# Mutating an antibody Fv against a MAT1 centre domain protein

The target is the Cdk-activating kinase assembly factor MAT1 centre domain-containing protein from Eubacteriales.

Target sequence, whose residues carry no prefix: MCLKQKGRETLQGNVIDSWEERLRLTLDHFRNENMADFRKNSEAYRRLVREEEEAYAKLDTLNLTEEQREIIEEAFEAQSAAEAEYATESYFCGIADCIRFLKYIEGPRGE

Starting Fv, numbered sequentially along its heavy (H:) and light (L:) chains: VH: EVQLVESGGGLVQPGGSLRLSCAASGFTFEYRTMNWVRQAPGKGLEWVGQIKKRADSYTTHYAESVKGRFTISRDDSKNSLYLQMNSLKTEDTAVYYCARDGVRPTERLDYWGQGTTVTVSS VL: DIVMTQTPLSLSVTPGQPASISCKSSQSLVDYPEFNLLNWVLQKPGQSPQRLIYEASKRSSGVPDRFSGSGSGTDFTLKISRVEAEDVGVYYCMQVLDGGTFGQGTKLEIK

Folding the sequences together gives this model.
Amino acid sequence: MCLKQKGRETLQGNVIDSWEERLRLTLDHFRNENMADFRKNSEAYRRLVREEEEAYAKLDTLNLTEEQREIIEEAFEAQSAAEAEYATESYFCGIADCIRFLKYIEGPRGE
Amino acid sequence: EVQLVESGGGLVQPGGSLRLSCAASGFTFEYRTMNWVRQAPGKGLEWVGQIKKRADSYTTHYAESVKGRFTISRDDSKNSLYLQMNSLKTEDTAVYYCARDGVRPTERLDYWGQGTTVTVSS
Amino acid sequence: DIVMTQTPLSLSVTPGQPASISCKSSQSLVDYPEFNLLNWVLQKPGQSPQRLIYEASKRSSGVPDRFSGSGSGTDFTLKISRVEAEDVGVYYCMQVLDGGTFGQGTKLEIK
């Protein structure tokens, strides 16, 4: 993690563990807004989404029981959740790196 | 097995407030977008709103009929979904259901709770 | 705002005969690449609603194969090949492209 954590708090009606979590959720909103145009306009991304859905649809050919389908779907969501956490951290670390680069260029003031 | 159990319904006067809860079990609650749907007596179904999963930053969306008055929240550590209803009107009288989305964005409302009744009257 | 219109609003069917319910939306429910974001929901007397069909044509787990969904864009149909006594209830179509909107419902009764 790029930032130090503190105790639990509630933000926007959700339980939040730290001020870092509050900052991350705020930055996720900005990231999602900025990425909306990418998702809408990127032909490469749209093609990959189509391929993913086509591959997922093949599960219907396996005559899965309700329990088997739920297990597989939970595994997909676990992967998606891990990817979402990585995206959040990557976005935040990019911002932190930008701040460090700016400080390097400018140097400490009055020092 | 998947279970969704709503609670907190009751009788309340117009202009009052009420908080509904939905207890979830049998699945990983953190992975699912959750919804509220209501049904007025003798009427059809009306979607109230949703709260996205943690991976989608807990964003919320509301039907125009409740926007500004109702707030959806969740506590993933307690496997619980909440609906805070303020400035209640007689038109808000309904059975309120919680409902879960599937793991894929296209698989909406795959399981429904039993419902809890809210009556708004003088 | 997407408006959903069902026809008929009431349907009385002899057991063993087919039934068909139409649903029209005020705008296309297609999301990239080719997903039709329409659900069919059944509420049996005295019970909670249950999803029958998602993505216009995919049956939910445990739904008998006598139920089928079809259509695309703005025009959708739910068919029951042979109505049984347990099929009585109110059938709703629901758009899930933008939030959610239910049709008025179609009450199915046995003659």
């Amino acid at each position: 993690m790029c930032l130090k954590q503190k105790g639990r708090e509630t933000l926007q009606g959700n339980v939040i563990d730290s001020w870092e979590e509050r900052l991350r959720l705020t930055l996720d909103h900005f990231r999602n807004e900025n990425m909306a145009d990418f998702r809408k306009n990127s032909e490469a991304y749209r093609r990959l989404v189509r391929e993913e859905e086509e591959a997922y649809a093949k599960l219907d050919t396996l005559n899965l029981t309700e329990e088997q389908r739920e297990i597989i779907e939970e595994a997909f969501e676990a992967q998606s959740a891990a990817e979402a956490e990585y995206a959040t951290e990557s976005y935040f670390c990019g911002i932190a790196d930008c701040i460090r680069f700016l400080k390097y260029i400018e140097g400490p003031r009055g020092e | 097995e998947v279970q969704l159990v709503e609670s907190g319904g009751g009788l309340v006067q117009p202009g009052g407030s009420l908080r509904l809860s939905c207890a979830a079990s049998g699945f990983t609650f953190e992975y699912r977008t959750m919804n509220w749907v209501r049904q007025a007596p003798g009427k059809g179904l009306e979607w109230v709103g949703q709260i996205k999963k943690r991976a989608d930053s807990y964003t919320t969306h509301y039907a125009e009929s409740v926007k500004g008055r109702f707030t959806i929240s969740r506590d993933d550590s307690k496997n619980s979904l909440y609906l805070q209803m303020n400035s209640l009107k007689t038109e808000d009288t309904a059975v309120y259901y919680c409902a879960r989305d599937g793991v894929r964005p296209t698989e909406r409302l795959d399981y429904w709770g039993q419902g809890t009744t809210v009556t708004v009257s003088s | 705002d997407i408006v959903m219109t069902q026809t008929p609003l009431s349907l009385s069917v002899t057991p063993g005969q087919p039934a068909s319910i139409s649903c029209k939306s005020s705008q296309s429910l297609v999301d990239y690449p080719e997903f039709n974001l329409l659900n069919w929901v059944l509420q049996k007397p005295g019970q909670s609603p249950q999803r029958l069909i998602y993505e216009a044509s995919k049956r939910s787990s445990g739904v008998p194969d006598r139920f089928s969904g079809s259509g695309s864009g703005t025009d959708f149909t739910l068919k029951i090949s042979r109505v049984e006594a347990e099929d009585v209830g109110v059938y709703y179509c629901m758009q899930v492209l933008d939030g959610g909107t239910f049709g008025q419902g179609t009450k199915l009764e046995i003659k």

Every structure and outcome here is computed, and none is confirmed by experiment.

## Mutant 1

Looking at H:F27W, H:R54N, H:Y58F and L:F35T, the predicted binding verdict is unfavorable. In the starting design, H:R54 in CDR-H2 forms salt bridges with E21 and E85, H:Y58 rests against N14, L:F35 meets E53, and H:F27 grazes E70 and E74. The mutant cannot be placed reliably on the target, so its contacts offer no explanation. The start remains the incumbent, the best design so far.

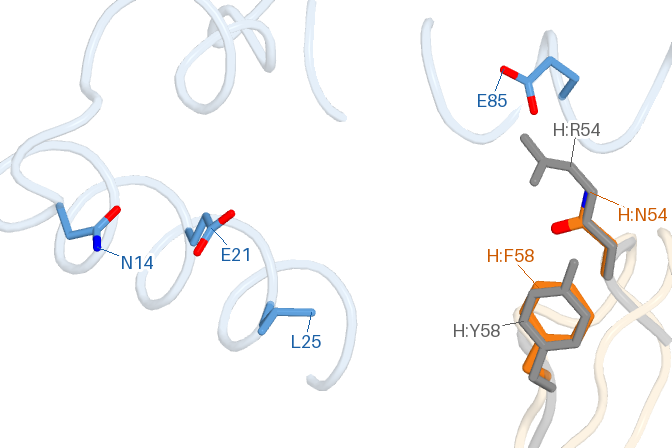
H:R54N and H:Y58F near N14, E21, L25 and E85, with old side chains gray, new ones orange and target residues blue. Here and below, any dashes link polar atoms that lie close in one sampled model; the text follows the consensus of the predictions, so the two can differ.

## Mutant 2

Here H:I51T, H:S57T, H:R100S and L:Y32G lower predicted binding. In the incumbent, H:R100 pairs with E70, H:S57 hydrogen-bonds to D28, L:Y32 lies against R46 and bonds to its backbone, and H:I51 brushes N14. Removing a charge and an aromatic ring could be costly, but the mutant's position is too uncertain to tell.

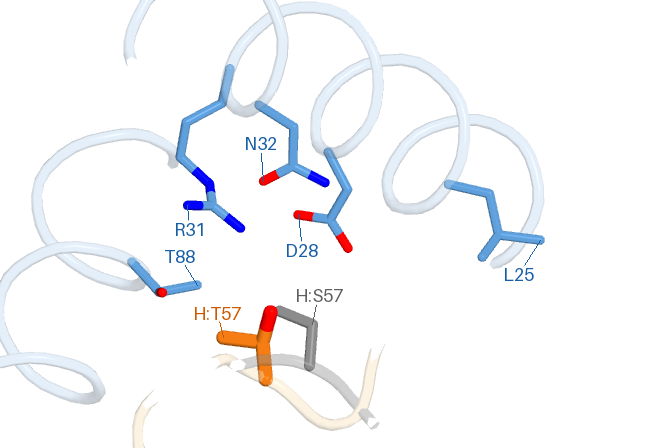
H:S57T with target residues L25, D28, R31, N32 and T88.

## Mutant 3

The bottom line on H:V103T and H:Y111F is that predicted binding is essentially unaffected. In CDR-H3, valine touches E73 and E77, while the similarly sized but polar threonine keeps only E73. Neither aromatic residue at H:111 engages the target steadily. The H:R100 salt bridge to E70 also disappears, with no evident net penalty. The incumbent stays.

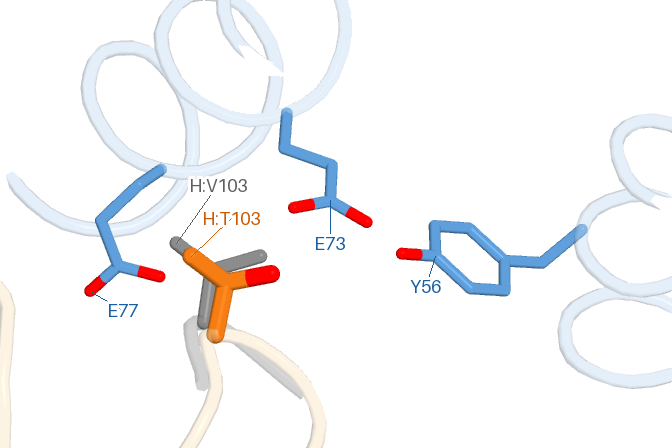
H:V103T beside target residues Y56, E73 and E77.

## Mutant 4

Through H:R54E and L:Y32I, the binder's predicted affinity falls. Glutamate reverses a charge that pairs with E21 and E85, and isoleucine removes the CDR-L1 tyrosine that holds R46. Repulsion and lost packing are both plausible causes, but there is no dependable model of this complex to check them against.

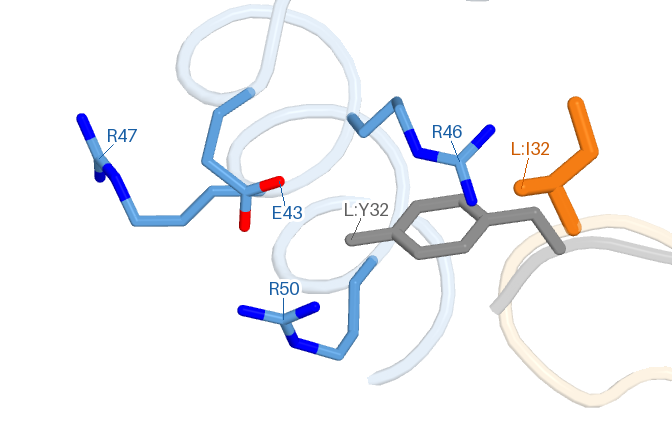
L:Y32I, laid onto the incumbent's pose, near target residues E43, R46, R47 and R50.

## Mutant 5

For this binder, H:F27V, H:Y31F, H:A55M and L:F35I are predicted to hinder binding. Beforehand, H:Y31 in CDR-H1 lies across E77, A78 and A81, and L:F35 meets E53, while H:F27 and H:A55 make only glancing contact. The mutant has no trustworthy placement, leaving the cause open.

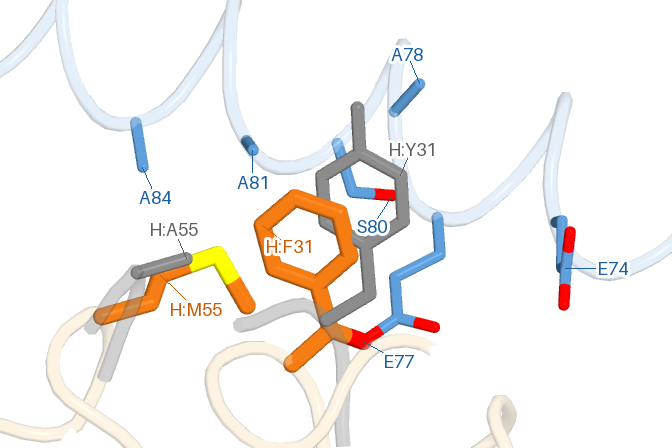
H:Y31F and H:A55M with target residues E74, E77, A78, S80, A81 and A84.

## Mutant 6

Looking at H:V103P, the predicted verdict is strongly favorable. Proline keeps valine's contacts with E73 and E77 and also reaches F76. Its ring offers a compact nonpolar surface to that aromatic side chain and restricts the backbone, which may hold CDR-H3 in a suitable shape. As the only mutation, it earns the credit, and this mutant becomes the incumbent.

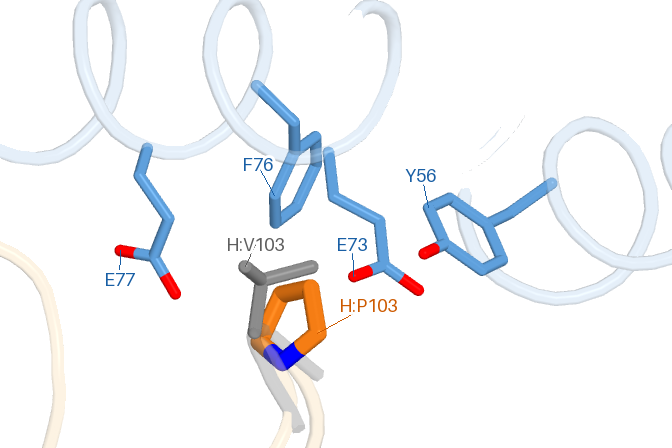
H:V103P among target residues Y56, E73, F76 and E77.

## Mutant 7

Here H:R54K keeps predicted binding steady. Lysine retains the positive charge but loses arginine's salt bridges to E21 and E85, and elsewhere H:R104 stops packing against E53. Those bridges therefore seem dispensable, although the charge itself may still matter. The incumbent keeps its arginine.

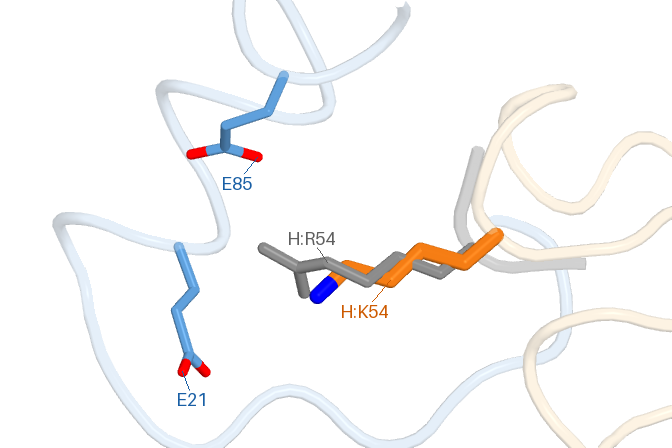
H:R54K with target residues E21 and E85.

## Mutant 8

The bottom line on H:R104M and L:Y54N is improved predicted binding. Arginine at H:104 lies against E53 and Y56 and forms a salt bridge with E53. Methionine gives up the bridge but extends the packing to E52 and F76, suggesting that a flexible nonpolar chain suits this partly aromatic patch. The framework mutation L:Y54N removes faint contacts with D60 and R69, and its share cannot be separated.

Among other shifts, H:P103 gains Y56, while salt bridges from H:R32 to E74 and L:K58 to D60 lapse. Both mutations are carried forward.

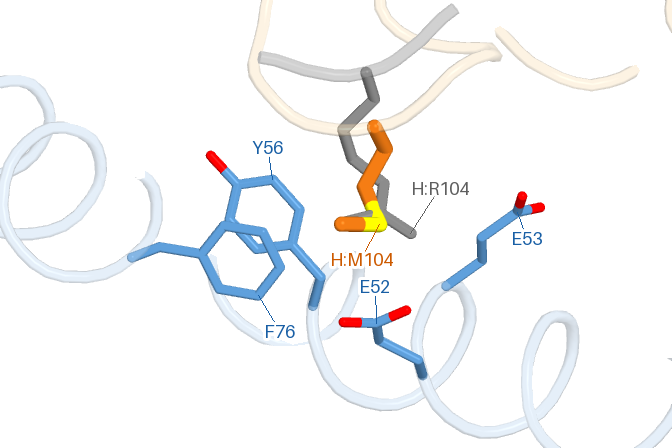
H:R104M among target residues E52, E53, Y56 and F76.

## Mutant 9

With L:D31E and L:R59H modifying the binder, its computed affinity holds steady. The longer glutamate loses aspartate's salt bridge to R46, and L:59 skims D60 as either residue. L:S61 also loses its hydrogen bond to D60, so these polar links appear to contribute little. Neither mutation is kept.

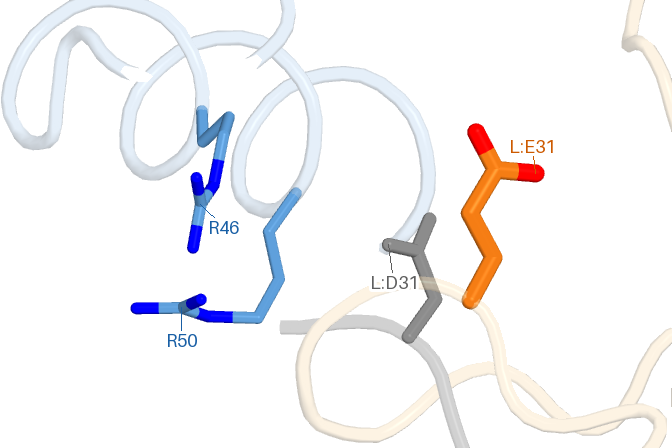
L:D31E near target residues R46 and R50.

## Mutant 10

For this binder, H:E107Q, H:Y111R, L:L37R and L:S60Q are predicted to help binding. Glutamine at H:107 stays against Y56 while removing a negative charge close to D60 and E73. Arginine at H:111 replaces tyrosine's packing and hydrogen bond at E66 with salt bridges to E66 and E70. At light-chain positions that previously lack steady contact, L:R37 pairs with E53 and L:Q60 just reaches D60.

A better charge match to this acidic surface is the likely theme, though no mutation is tested alone. All four enter the incumbent.

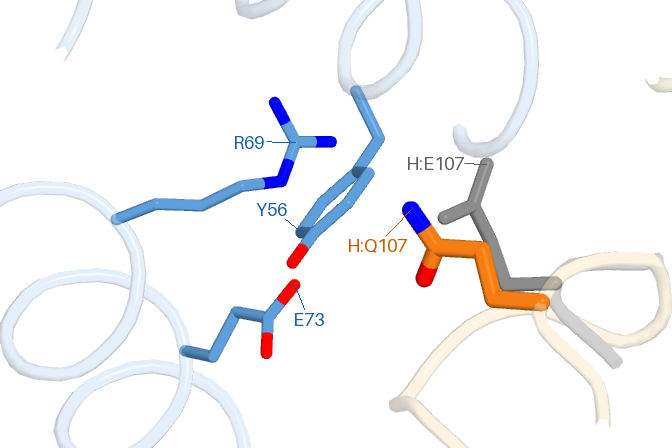
H:E107Q with target residues Y56, R69 and E73.

## Mutant 11

Looking at H:F27N, H:T28H, H:P105K and L:Y32E, the predicted verdict is strongly unfavorable. Histidine trades threonine's hydrogen bonds to E74 for one to E77 and some packing. Lysine loosens proline's contact with E53, L:E32 keeps R46 but loses V49, and H:27 stays marginal.

Nearby, H:K53 loses its salt bridge to E77, H:R32 switches from E70 to E77, and H:Y31 leaves A78. The damage may thus spread beyond the mutated residues.

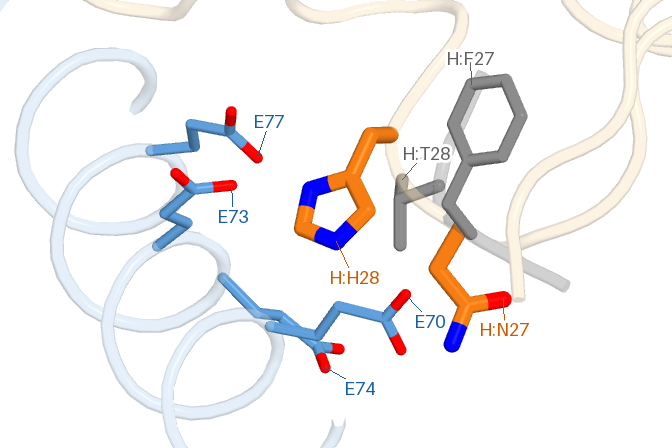
H:T28H and H:F27N beside target residues E70, E73, E74 and E77.

## Mutant 12

Here H:T28H, H:A55M, L:K58V and L:Q60K lower modelled binding. This time histidine preserves the hydrogen bonds to E74, and methionine settles against S80 and A84, which alanine only brushes. The two CDR-L2 positions remain peripheral. L:Y32 loses V49, but other contacts appear, so the contacts do not readily explain the decline.

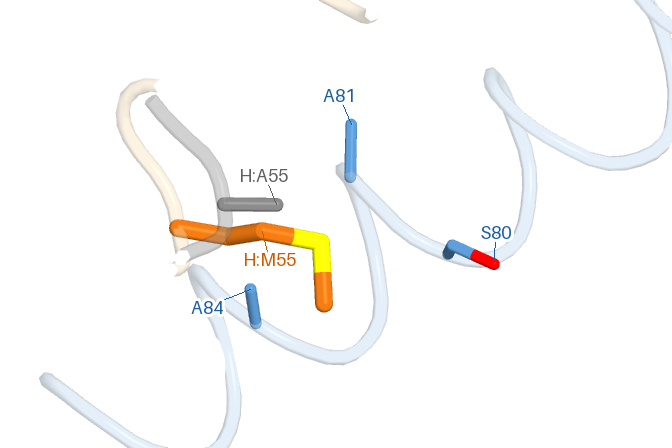
H:A55M with target residues S80, A81 and A84.

## Mutant 13

The bottom line on H:M104H is poorer predicted binding. Histidine still meets E53, Y56 and F76, and swaps packing against E52 for a hydrogen bond. Meanwhile H:P105 loses E53 and L:Y32 loses V49. This single mutation suggests that a rigid polar ring fits the patch less well than pliable methionine, even with a new hydrogen bond.

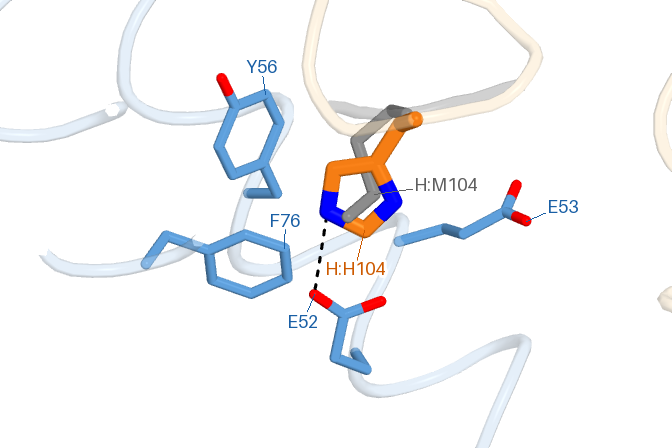
H:M104H among target residues E52, E53, Y56 and F76.

## Mutant 14

Through H:A55S, H:P103L, L:Y32D and L:E34G, predicted affinity falls sharply. Leucine reaches the same residues as proline but lacks its backbone constraint, and neighboring H:M104 loses F76. Glycine erases the L:E34 salt bridge to R50, L:D32 exchanges packing against R46 and V49 for contact with K40 and a backbone hydrogen bond to R46, and H:55 stays marginal. L:R37 also loses its bridge to E53. Disturbance of both CDR-H3 and CDR-L1 is a reasonable reading.

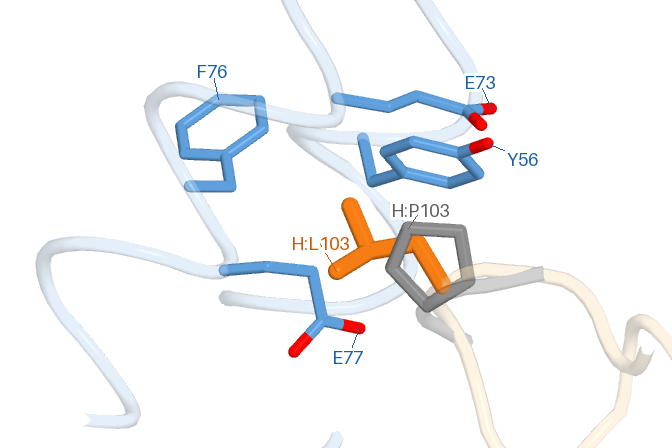
H:P103L among target residues Y56, E73, F76 and E77.

## Mutant 15

For this binder, H:P105N, H:R111K, L:Y32W and L:R37L are predicted to be binding-neutral. Lysine keeps the bridge to E66 but drops E70, and leucine gives up the bridge to E53. Asparagine replaces packing against E53 with a backbone hydrogen bond, and tryptophan keeps R46 while trading V49 for E43. New links from H:T106 to E53 and L:D31 to R46 may offset the losses. The incumbent stands.

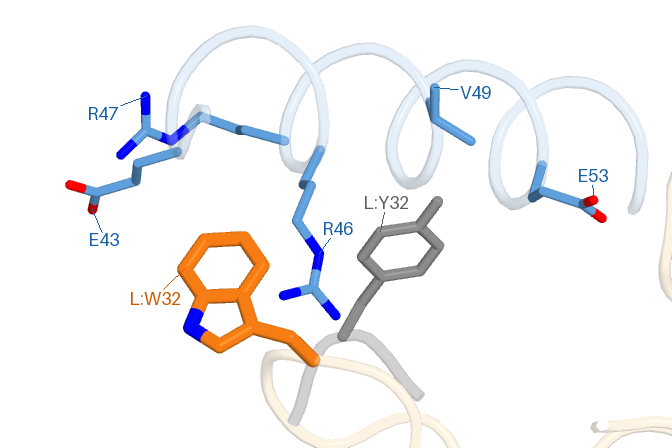
L:Y32W near target residues E43, R46, R47, V49 and E53.

## Mutant 16

Looking at H:R32Y, H:S57Y, H:R100H and H:Q107N, the predicted verdict is unfavorable. Salt bridges vanish from H:32 to E70 and E73 and from H:100 to E70, and the shorter H:N107 scarcely reaches Y56. The tyrosines do find partners, with H:Y32 against E74 and E77 and H:Y57 against D28 and N32. These gains may be too small to repay the lost charge pairing.

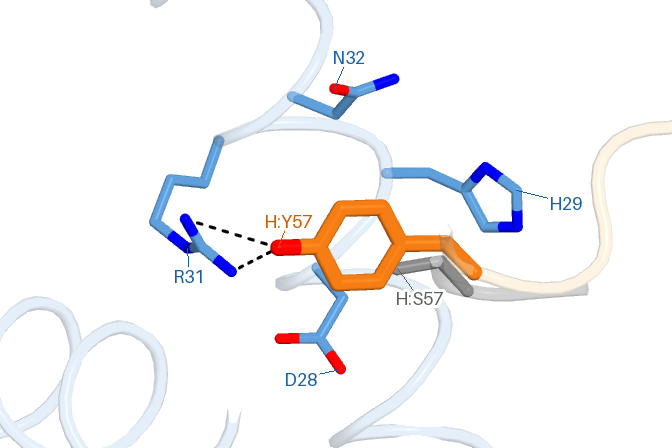
H:S57Y with target residues D28, H29, R31 and N32.

## The resulting design

Mutant 10 is the best overall, with far better predicted binding than the start. It carries H:V103P, H:R104M, H:E107Q, H:Y111R, L:L37R, L:Y54N and L:S60Q.

Its sequence: VH: EVQLVESGGGLVQPGGSLRLSCAASGFTFEYRTMNWVRQAPGKGLEWVGQIKKRADSYTTHYAESVKGRFTISRDDSKNSLYLQMNSLKTEDTAVYYCARDGPMPTQRLDRWGQGTTVTVSS VL: DIVMTQTPLSLSVTPGQPASISCKSSQSLVDYPEFNRLNWVLQKPGQSPQRLINEASKRQSGVPDRFSGSGSGTDFTLKISRVEAEDVGVYYCMQVLDGGTFGQGTKLEIK

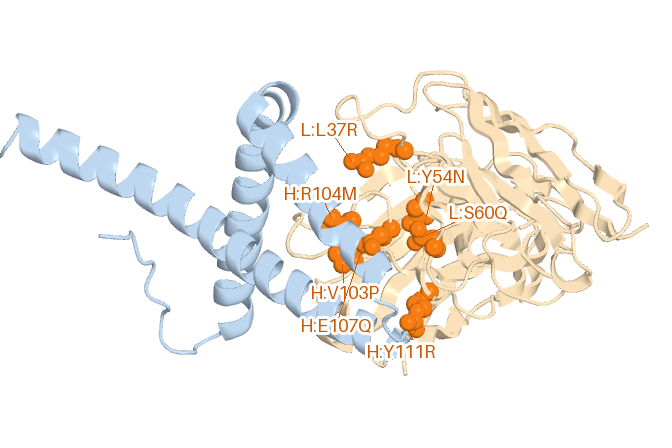
The whole final complex, with the target pale blue, the binder pale orange and side chains that differ from the start as orange spheres.

## What this target wants from a binder

The predictions favor nonpolar CDR-H3 residues against Y56 and F76. Proline at H:103 and methionine at H:104 have the clearest support, since each outperforms an alternative in a single-mutation comparison.

Around that patch, they favor positive side chains facing the target's glutamates: H:R32, H:K53, H:R100 and H:R111 along E66, E70, E73 and E77, with neutral glutamine at H:107. This evidence comes from grouped mutations and modelled contacts, and some bridges, including those of H:R54 and L:R37, appear replaceable. H:T28 adds hydrogen bonds to E74, and H:Y31 adds aromatic packing. The basic stretch at R46 and R50 seems to suit an aromatic residue at L:32 and glutamate at L:34.

The predictions argue against histidine at H:104 and, less directly, against replacing H:P103, removing the ring at L:32, placing acids beside target acids, or giving up H:R32 and H:R100 together for extra packing.